User: I want to learn what makes a binder good at one particular surface. The target is the AP complex subunit sigma from Euteleostomi, a small subunit of the adaptor complexes that sort cargo in membrane traffic. The binder is a 74-residue minibinder. Which part of the target does it cover, and with what?
Target sequence: MQFMLLFSRQGKLRLQKWYVPLSDKEKKKITRELVQTMLAQKPKMCSFLEWCDLKIVYKRYASLYFCCAIEDQDNELITLEIIHRYVELLDKYFGSVSNSSIVF
Starting binder: DLREKVKEAKIVVIFIIILSDDVEEIKRLALKYLNDVLEKNKDDEEFKKVVDKLIKKLLKILKDLELKFEKKKQ

A model of the two together, with the target as the first chain:
């Protein structure tokens, strides 16, 4: 796992988590280019992307996109499924606030 | 609109919980985020009520996690 990003359809970065020692300048460059690349594609609910020698897995959650850069030994489908399961459990916990579903 | 703002707030809080390393980081990041969102939407009382409920649920889950860690330290 090298990093995880959560960003909006407008390209606003909401969260980031980095597991590799990069400068702030390098992080900002990667973020800008990856977000631009992902937003230029037609919206899919989840997919796999190879970008700049990185394996990117991503999934859409309502107005937000979650993506992570994974290593070659990781299984991209298992990674997305684990994260999605945590999202489902927490969505049910918080879901009494409205009749809206996060999963789609 | 109200529905979309609530969905975004829930998603951001959920990912703060998933991605953070400990309970104190979750509390700091999530409360900072939710307070910032409330300030930007201070004229929307219905949204404020929904976010207040979200904060209460967040604090409850964090309190339960803190109690669990205290018992394991003993």
């Amino acid at each position: 796992m090298q990093f995880m990003l959560l960003f909006s359809r407008q390209g606003k970065l909401r969260l980031q988590k980095w597991y590799v020692p990069l400068s702030d300048k390098e992080k900002k460059k990667i973020t800008r280019e990856l977000v631009q690349t992902m937003l230029a594609q037609k919206p899919k609910m989840c997919s796999f992307l190879e970008w700049c020698d990185l394996k990117i897995v991503y999934k859409r959650y309502a107005s937000l996109y979650f993506c992570c850069a994974i290593e070659d030994q990781d299984n991209e489908l298992i990674t997305l499924e684990i994260i999605h399961r945590y999202v489902e459990l927490l969505d049910k916990y918080f879901g009494s606030v409205s009749n809206s579903s996060i999963v789609f | 609109d109200l529905r979309e703002k609530v969905k975004e707030a829930k998603i951001v809080v959920i990912f703060i919980i998933i991605l953070s390393d400990d309970v104190e980081e979750i509390k700091r990041l999530a409360l900072k985020y939710l307070n910032d969102v409330l300030e930007k939407n201070k004229d929307d009382e219905e949204f404020k009520k929904v976010v207040d409920k979200l904060i209460k649920k967040l604090l409850k889950i964090l309190k339960d996690l803190e109690l669990k860690f205290e018992k394991k330290k003993q």

Expert: It covers a largely greasy surface made from the target's strands, around Met4, Leu6, Leu15, Tyr61, Leu64 and Phe66, and from a nearby helix running from Ile83 to Gly95. Charged target residues, including Arg14, Lys17 and Asp91, are part of the same surface. The binder lays its first helix across it, with Ile11, Ile14, Phe15, Ile17, Ile18 and Leu19 supplying apolar side chains. Lys10 pairs with the target's Asp91, Glu8 with Arg14 and Asp21 with Lys17. The third helix adds Leu54, Lys57 and Ile61 near the target's Tyr93 and Phe94. All of this is computed: the structures and every binding effect we discuss come from a prediction model, not from a laboratory test.

User: Start near the front of helix 1, with p.Arg3Gln, which swaps a positive side chain for a neutral polar one. Does this variant retain less affinity for the target than the starting design?

Expert: No, it is predicted to retain about the same, so the starting design remains the best design so far. Arg3 has no steady contact with the target, and neither does Gln3. The lost charge probably matters little because nothing on the target depends on it.

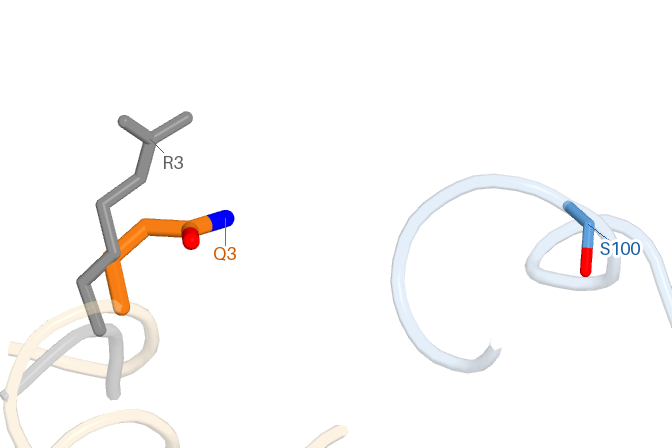
Close-up of p.Arg3Gln near the target's Ser100, with the old side chain in gray, the new one in orange and the target in blue. Here and below, any dashes link polar atoms that lie close in one sampled model; the text counts only contacts that most of the models share.

User: Next, two substitutions on helix 1 together: p.Lys7Ser and p.Leu19Lys. Which better describes this variant, a stronger binder than the best design so far, or a weaker one?

Expert: A weaker one, by a large predicted margin, so it is not carried forward. In the best design so far, Lys7 lies against the target's Ala62 and Leu19 against its Met4. With both changed, the model settles on no reliable placement, so there are no new contacts to trust. Lys19 would put a positive charge near the target's Lys17, which may hurt, but the pair can't tell us how much each substitution contributes.

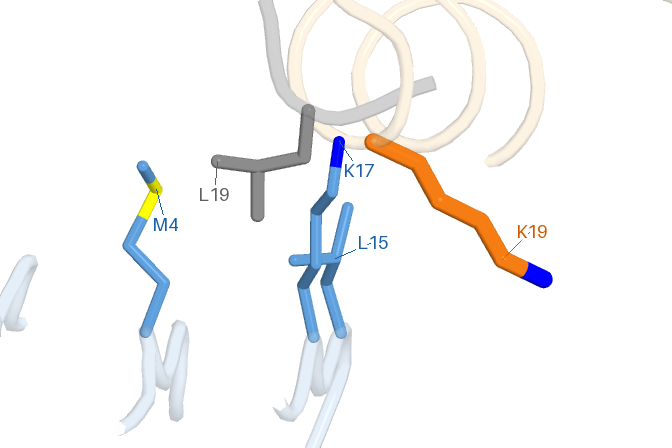
Close-up of p.Leu19Lys beside the target's Met4, Leu15 and Lys17.

User: Turn to helix 3, with p.Lys57Gln and p.Leu58Arg together. Does this variant outperform the best design so far at binding?

Expert: No, it is predicted to underperform badly, and the starting design stays in place. Lys57 is a busy residue: its backbone hydrogen-bonds to the target's Tyr93, its side chain hydrogen-bonds to Ser96, and it packs against Tyr93, Phe94 and Val97. Leu58 only grazes Phe94. The variant gives no dependable pose. One possible reason is that Gln57 loses the positive charge and some length, but Arg58 arrived at the same time, so the blame can't be assigned.

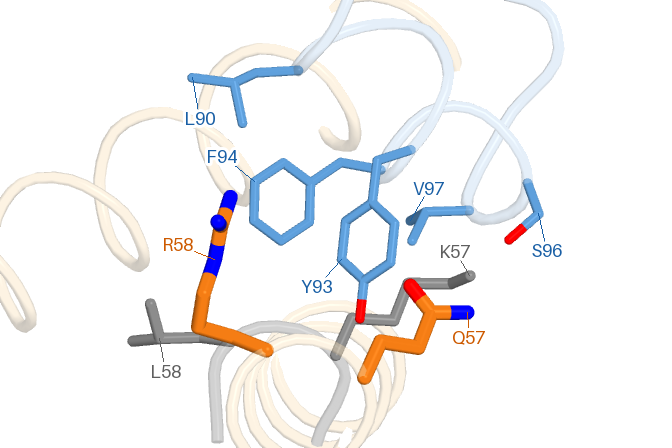
Close-up of p.Lys57Gln and p.Leu58Arg, laid onto the earlier design's pose, near the target's Tyr93, Phe94, Ser96 and Val97.

User: Back on helix 1, p.Val12Glu replaces a small apolar side chain with an acidic one. Does it cost us anything in binding to the target?

Expert: Yes, a large loss of binding is predicted, and the substitution is dropped. Val12 makes only light contact with the target's Leu6, Arg14, Leu15 and Leu64. Glu12 leaves the model without a credible complex. Arg14 might have welcomed a negative charge, but three of these four neighbours are leucines, so the likelier inference is that a charge is poorly suited to this mostly apolar spot.

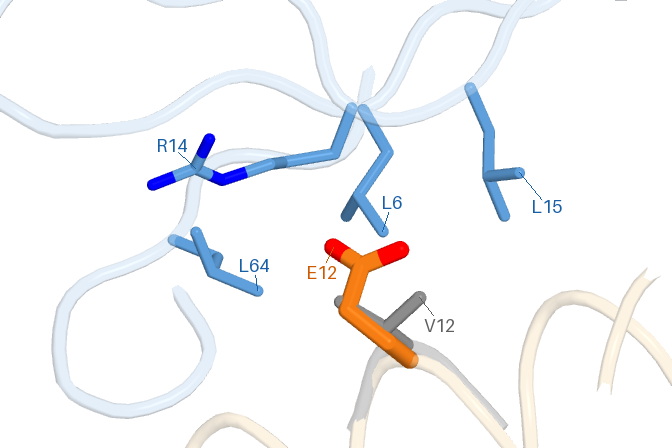
Close-up of p.Val12Glu, laid onto the earlier design's pose, near the target's Leu6, Arg14, Leu15 and Leu64.

User: If I may ask about two aromatics on helix 3, p.Leu58Tyr and p.Lys60Phe: do they reduce how well the binder holds onto the target?

Expert: Yes, the predicted hold is plainly reduced, though not as drastically as in the previous variant. The best design so far is unchanged. Tyr58 touches the target's Phe94 as lightly as Leu58 did, while Phe60 loses the slight contact Lys60 had with Tyr93. So two larger side chains bring no new grip. These contacts don't fully explain the drop, nor do they separate the two substitutions.

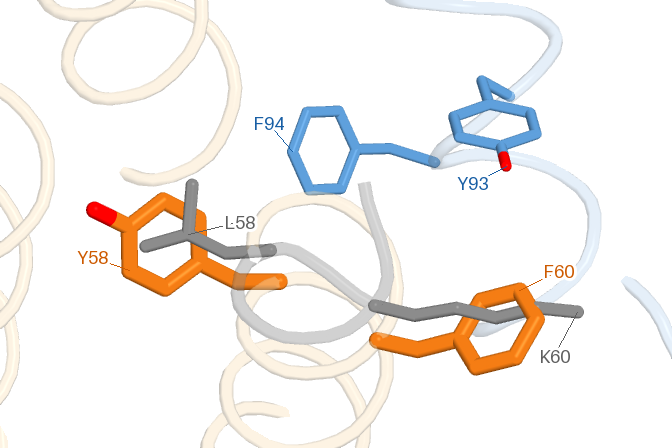
Close-up of p.Leu58Tyr and p.Lys60Phe near the target's Tyr93 and Phe94.

User: Now p.Lys7Ala and p.Ile11Met, both on the face of helix 1 near the target's strands. True or false: together they strengthen binding to the target.

Expert: True, binding is predicted to improve, by a plain margin, and this variant becomes the best design so far. Ala7 touches the target's Ala62 more lightly than Lys7 did. Met11 keeps Ile11's packing on Tyr61 and Leu64, and trades Ile102 for Val87. Elsewhere, the binder's Ile18 now packs on the target's Ile83, and the backbone of Leu19 hydrogen-bonds to Lys17, while Phe15 lets go of Ile83. Methionine's long, flexible side chain may suit this spot, but since the two came together, neither can take the credit alone.

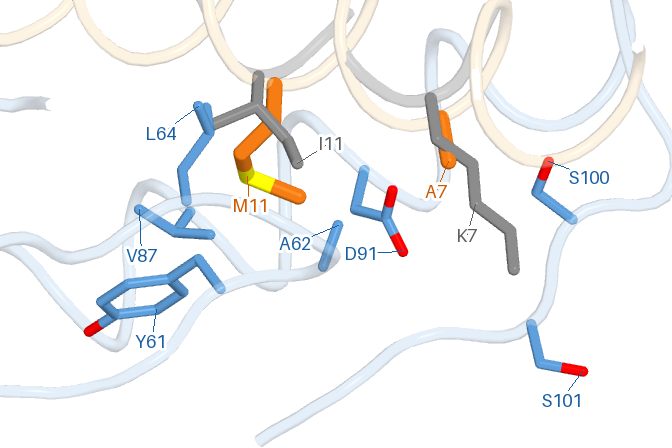
Close-up of p.Lys7Ala and p.Ile11Met near the target's Tyr61, Ala62, Leu64 and Val87.

User: With Ala7 and Met11 kept, take p.Leu19Ile, a swap between two apolar side chains of equal size at the end of helix 1. Does the variant retain less affinity for the target than the best design so far?

Expert: Yes, it is predicted to retain far less, so Leu19 stays. Leu19 packs on the target's Met4 and Leu15, and its backbone hydrogen-bonds to Lys17. Ile19 packs only on Lys17, and that hydrogen bond is gone. Val12 also loses Arg14, and Ile18 loses Ile83. As the two side chains are equally greasy, the difference probably lies in shape: isoleucine branches closer to the backbone.

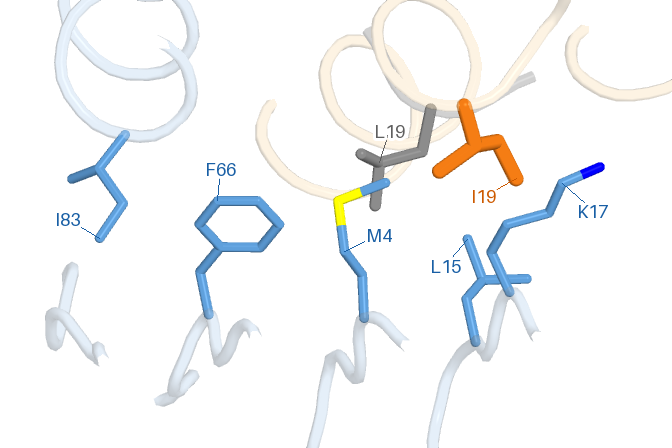
Close-up of p.Leu19Ile near the target's Met4, Leu15 and Lys17.

User: Also on helix 1, p.Ile16Val trims one carbon from an apolar side chain. Is this variant a stronger binder than the best design so far, or a weaker one?

Expert: Neither; it is expected to bind about equally well, and the best design so far is kept as it was. Ile16 packs on the target's Leu15, and so does Val16. The shorter side chain apparently still reaches its single neighbour.

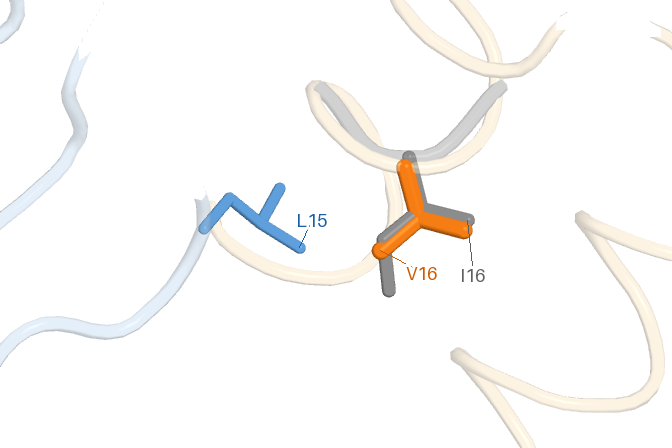
Close-up of p.Ile16Val against the target's Leu15.

User: Consider p.Lys10Glu together with p.Met11Ser. One reverses a charge, the other replaces a long apolar side chain with a small polar one. Does the variant outperform the best design so far?

Expert: No, it is predicted to underperform by a wide margin, and it is set aside. Lys10 forms a salt bridge with the target's Asp91 and packs on Phe94, while Met11 packs on Tyr61, Leu64 and Val87. The variant has no trustworthy pose. Glu10 would face Asp91 with a like charge, and Ser11 would offer little to apolar neighbours. Either could do harm, and the pair doesn't show which matters more.

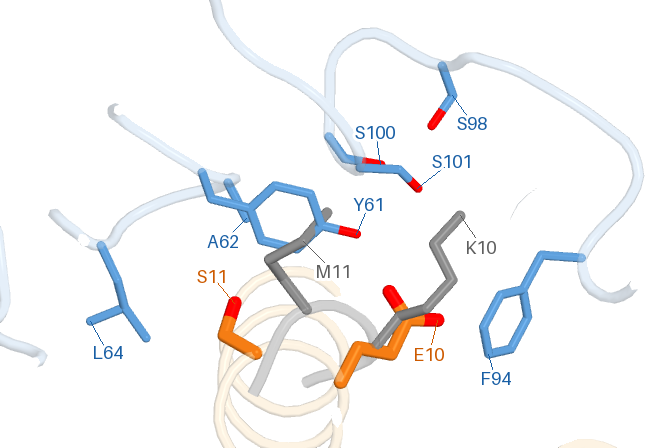
Close-up of p.Lys10Glu and p.Met11Ser near the target's Tyr61, Leu64 and Phe94.

User: At the same position 10, p.Lys10Arg keeps the positive charge but changes the group that carries it. Does it cost us anything in binding to the target?

Expert: No, it is predicted to gain binding, plainly so, and Arg10 joins the best design so far. Arg10 keeps both the salt bridge with the target's Asp91 and the packing on Phe94. Nearby, the side chain of Lys57 gains a hydrogen bond to the backbone of Ser96, while Lys53 and Lys57 both give up packing on Val97. Arginine's broader charged group may serve this mix of acid and aromatic better, though the contacts at position 10 look the same on paper.

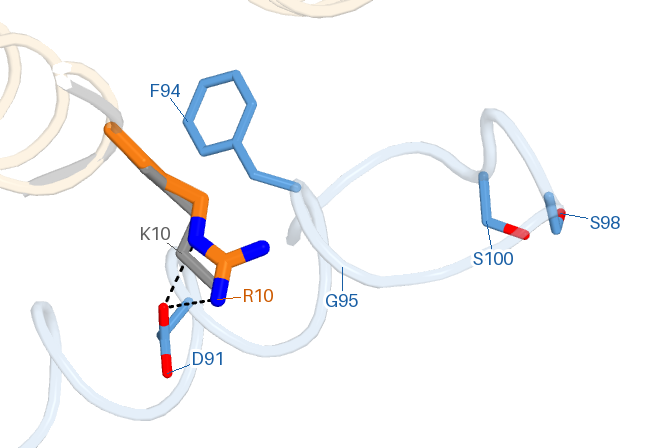
Close-up of p.Lys10Arg near the target's Asp91 and Phe94.

User: I'd also like to ask about p.Leu19Met, which puts a longer, unbranched apolar side chain at the end of helix 1. Does it reduce how well the binder holds onto the target?

Expert: Yes, the hold is predicted to be greatly reduced, so Leu19 remains. It packs on the target's Met4, and its backbone hydrogen-bonds to Lys17. With Met19, the model no longer places the complex with any certainty. Like Ile19, Met19 is apolar, so greasiness alone doesn't seem to satisfy this position; the shape of leucine probably matters.

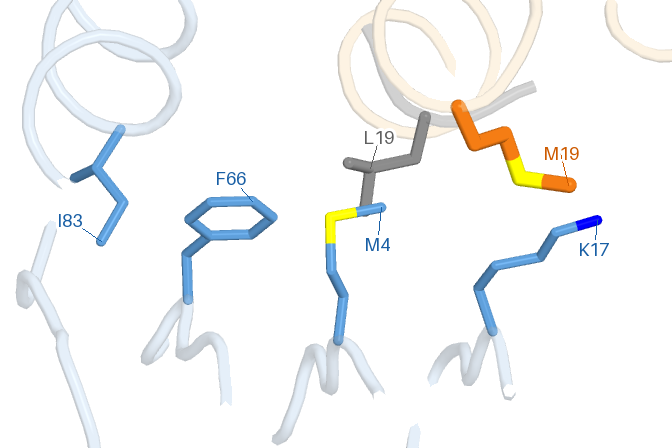
Close-up of p.Leu19Met near the target's Met4, Lys17 and Phe66.

User: On helix 3, p.Ile61Phe brings a bulky aromatic ring close to the target's Tyr93. True or false: it strengthens binding to the target.

Expert: False; binding is predicted to get much weaker, and Ile61 is retained. Ile61 packs on the target's Tyr93 and Ile102. Phe61 keeps Tyr93, loses Ile102 and picks up Leu90 and Phe94, so locally it looks well placed. The losses are on helix 1: Met11 leaves Val87, Val13 leaves Phe94 and Ile18 leaves Ile83. The larger ring may be crowding the interface and disturbing the packing of helix 1.

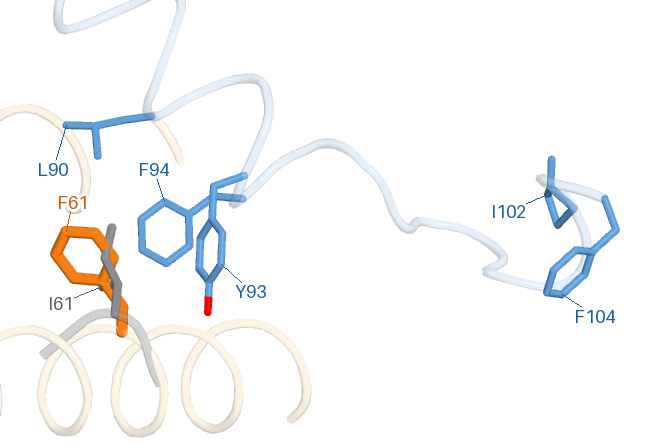
Close-up of p.Ile61Phe near the target's Leu90, Tyr93, Phe94 and Ile102.

User: Return to position 12 with p.Val12Ile, which adds one carbon and stays apolar. Does the variant retain less affinity for the target than the best design so far?

Expert: No, it is predicted to retain about the same, so Val12 is left alone. Val12 packs on the target's Arg14; Ile12 does too, and adds Leu64. In exchange, Glu8 loses a hydrogen bond to Ser63 and Leu19 loses its packing on Met4. The gain and the losses may roughly offset each other. Unlike Glu12, Ile12 keeps the position apolar.

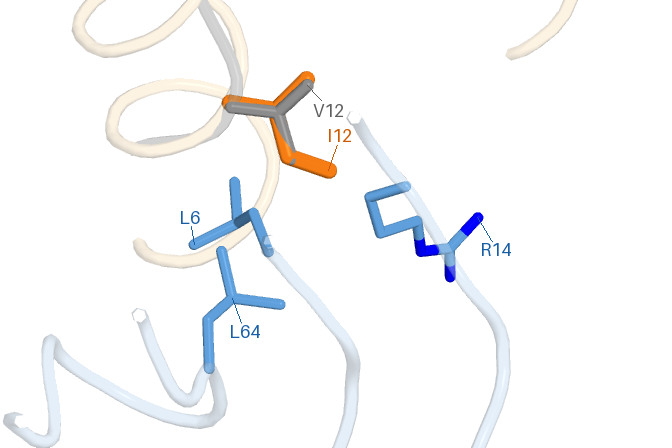
Close-up of p.Val12Ile near the target's Leu6, Arg14 and Leu64.

User: Away from both of those helices, p.Asp43Gly removes an acidic side chain from a loop of the binder. Is the variant a stronger binder than the best design so far, or a weaker one?

Expert: Neither; the two are predicted to bind about equally, and Asp43 stays. Neither Asp43 nor Gly43 makes a steady contact with the target, which probably explains the small effect.

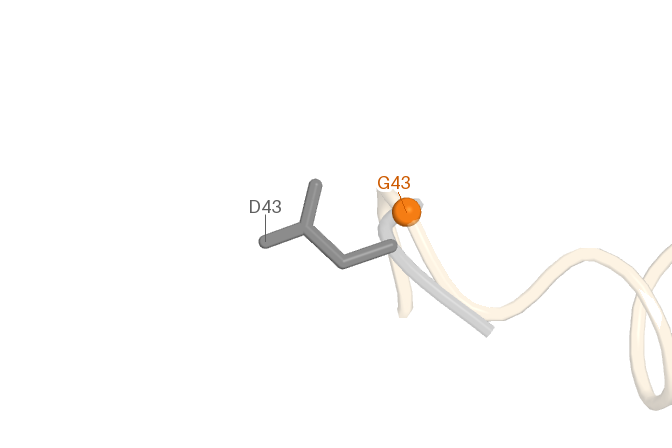
Close-up of p.Asp43Gly, with no target residue near enough to be drawn.

User: Now p.Ile18Glu on helix 1, combined with p.Leu65Met on helix 3. Does this variant outperform the best design so far at binding?

Expert: No, it is predicted to underperform heavily, and it goes no further. Ile18 packs on the target's Ile83, Tyr86, Val87 and Leu90, whereas Leu65 has no steady contact with the target. The variant yields no pose worth reading. A charged Glu18 among those mostly apolar residues is a plausible cause, but the pairing leaves some doubt.

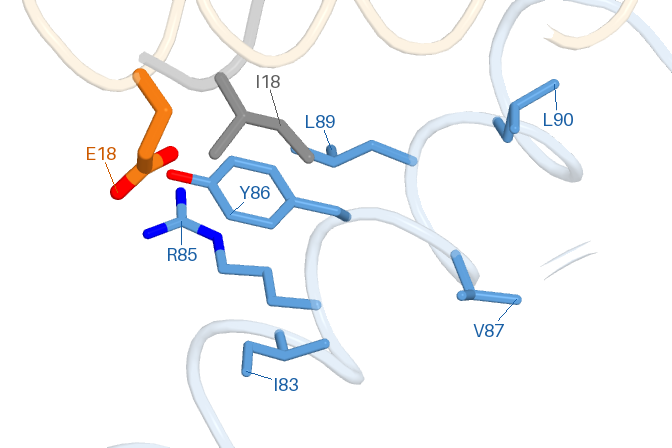
Close-up of p.Ile18Glu near the target's Ile83, Tyr86, Val87 and Leu90.

User: Then p.Leu19Met again, this time with p.Lys68Val on helix 3. Does the pair cost us anything in binding to the target?

Expert: Yes, a large loss is predicted, and the best design so far holds its place. Leu19 has its packing on the target's Met4 and its backbone hydrogen bond to Lys17; Lys68 merely brushes Phe104. The model finds no convincing arrangement for the variant. Met19 alone was already predicted to be very costly, so it could account for this result, and Val68 evidently doesn't rescue it.

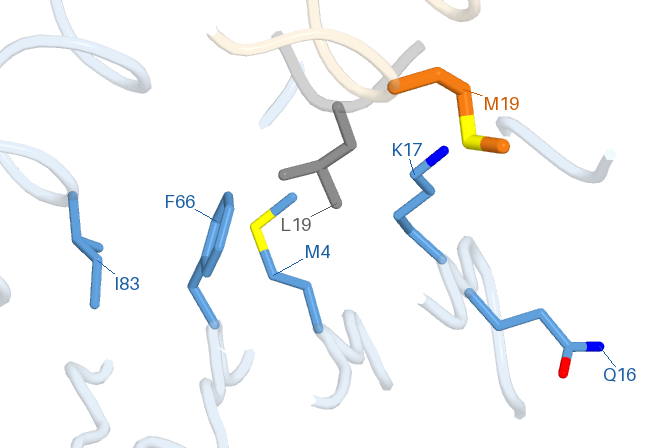
Close-up of p.Leu19Met, from the variant that also carries p.Lys68Val, near the target's Met4, Lys17 and Phe66.

User: One position that hasn't come up is 14, in the middle of helix 1. Does p.Ile14Val, a loss of one carbon, reduce how well the binder holds onto the target?

Expert: Yes, the hold is predicted to be much reduced, so Ile14 stays. Ile14 packs on the target's Val87, Leu90, Asp91 and Phe94. In the variant the whole pose shifts, and Val14 is left with only a faint touch on Leu15. The shorter side chain may fill the space beside the target's helix too poorly to hold the original placement.

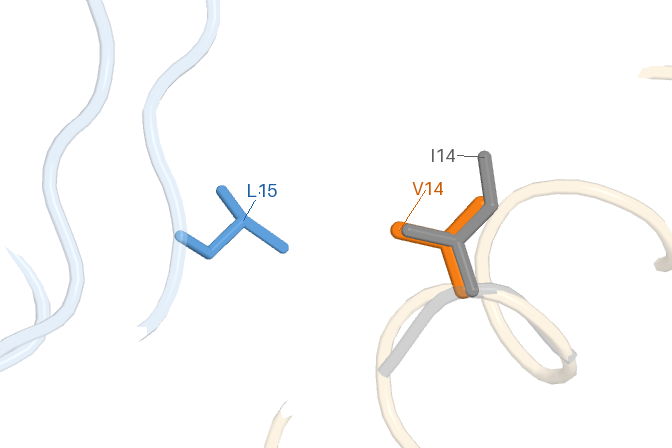
Close-up of p.Ile14Val, with the old binder laid onto the new pose, near the target's Leu15.

User: What about p.Leu19Met and p.Ile61Phe in one variant? True or false: the combination strengthens binding to the target.

Expert: False; binding is predicted to become far weaker, and neither substitution is adopted. Met19 packs on the target's Met4, Leu15, Lys17 and Phe66, but the backbone hydrogen bond to Lys17 disappears. Phe61 packs on Leu90, Tyr93 and Phe94, giving up Ile102. The pose moves, and Ile14 loses Phe94, Ile18 loses Ile83, and the backbone of Lys57 loses its hydrogen bond to Tyr93. Each substitution was predicted to be harmful alone, and the extra local contacts don't appear to make up for the displaced ones.

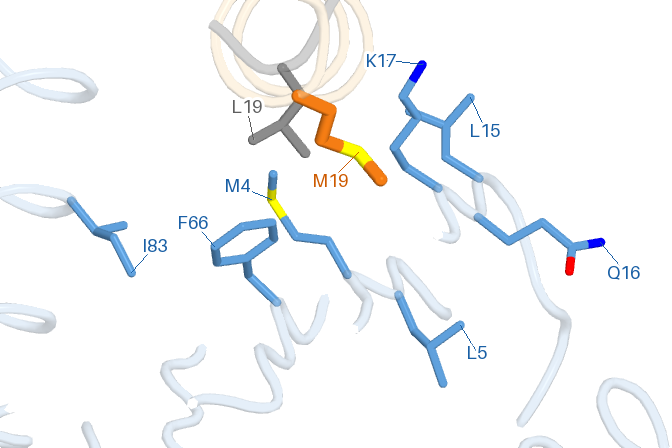
Close-up of p.Leu19Met, from the variant that also carries p.Ile61Phe, near the target's Met4, Leu15, Lys17 and Phe66.

User: Consider p.Ile18Ala on helix 1 with p.Lys60Ile on helix 3. Does this variant retain less affinity for the target than the best design so far?

Expert: Yes, it is predicted to retain far less, and it is rejected. Ile18 packs on the target's Ile83, Tyr86, Val87 and Leu90, while Lys60 only skims Tyr93 and Asn99. No reliable pose emerges. Ala18 is apolar but small, so it would probably leave much of that contact unfilled; still, Ile60 changed too, and its share is unknown.

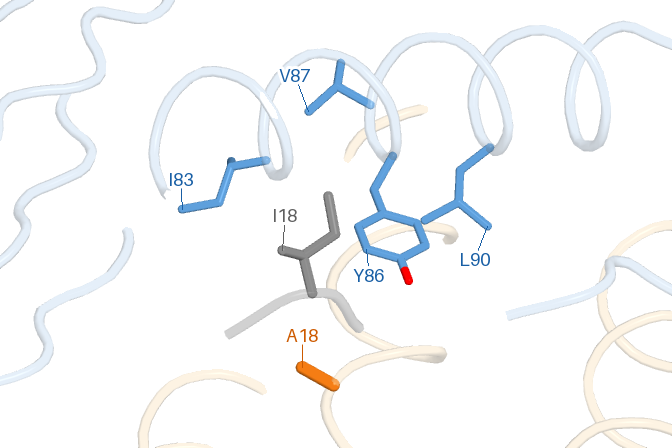
Close-up of p.Ile18Ala, laid onto the earlier design's pose, near the target's Ile83, Tyr86, Val87 and Leu90.

User: So which design is the overall best, and how does it compare with the start?

Expert: It is the starting design with three substitutions, p.Lys7Ala, p.Lys10Arg and p.Ile11Met, and it is predicted to bind far better than the start.
Final binder: DLREKVAEARMVVIFIIILSDDVEEIKRLALKYLNDVLEKNKDDEEFKKVVDKLIKKLLKILKDLELKFEKKKQ

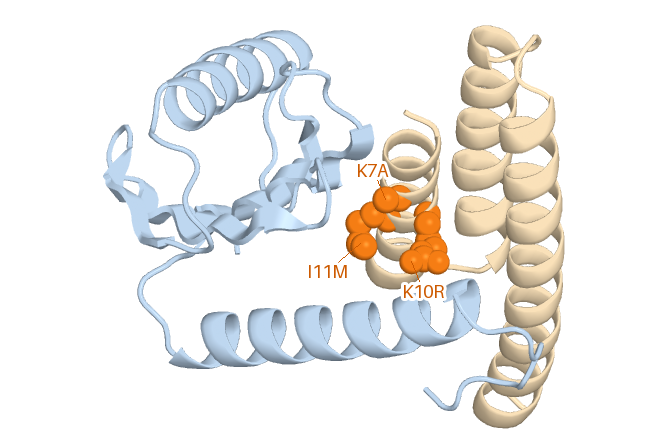
The whole final complex, with the target in pale blue, the binder in pale orange and the side chains that differ from the start as orange spheres.

User: What, then, does this target want from a binder?

Expert: The predictions favor an apolar stripe along helix 1, matched closely to the target's strands and its Ile83 to Gly95 helix. Position 14 wants isoleucine, since even valine is predicted to be costly. Position 19 wants leucine: isoleucine and methionine each fail alone, and lysine fails in a pair. Position 18 seems to want a large apolar side chain, though glutamate and alanine were each tried there only alongside another change. Position 11 suits methionine, with the caveat that it arrived together with Ala7. Position 12 accepts valine or isoleucine but not glutamate, and position 16 accepts isoleucine or valine.

Charge belongs at particular points. Position 10 should be positive to meet the target's Asp91, with arginine predicted to beat lysine. In the final model, Glu4, Glu8 and Asp21 also pair with the target's Arg9, Arg14 and Lys17.

On helix 3, Ile61 is favored over phenylalanine, which gains neighbours of its own while helix 1 loses some. Lys57 is worth keeping for its hydrogen bonds around Tyr93 and Ser96, though its only replacement was tested together with a change at position 58.

The things to avoid are charges set into the apolar stripe, and extra bulk that adds contacts in one place while disturbing them in another. Positions without steady target contact, such as 3 and 43, tolerated the changes tried there, so they offer little leverage on predicted binding.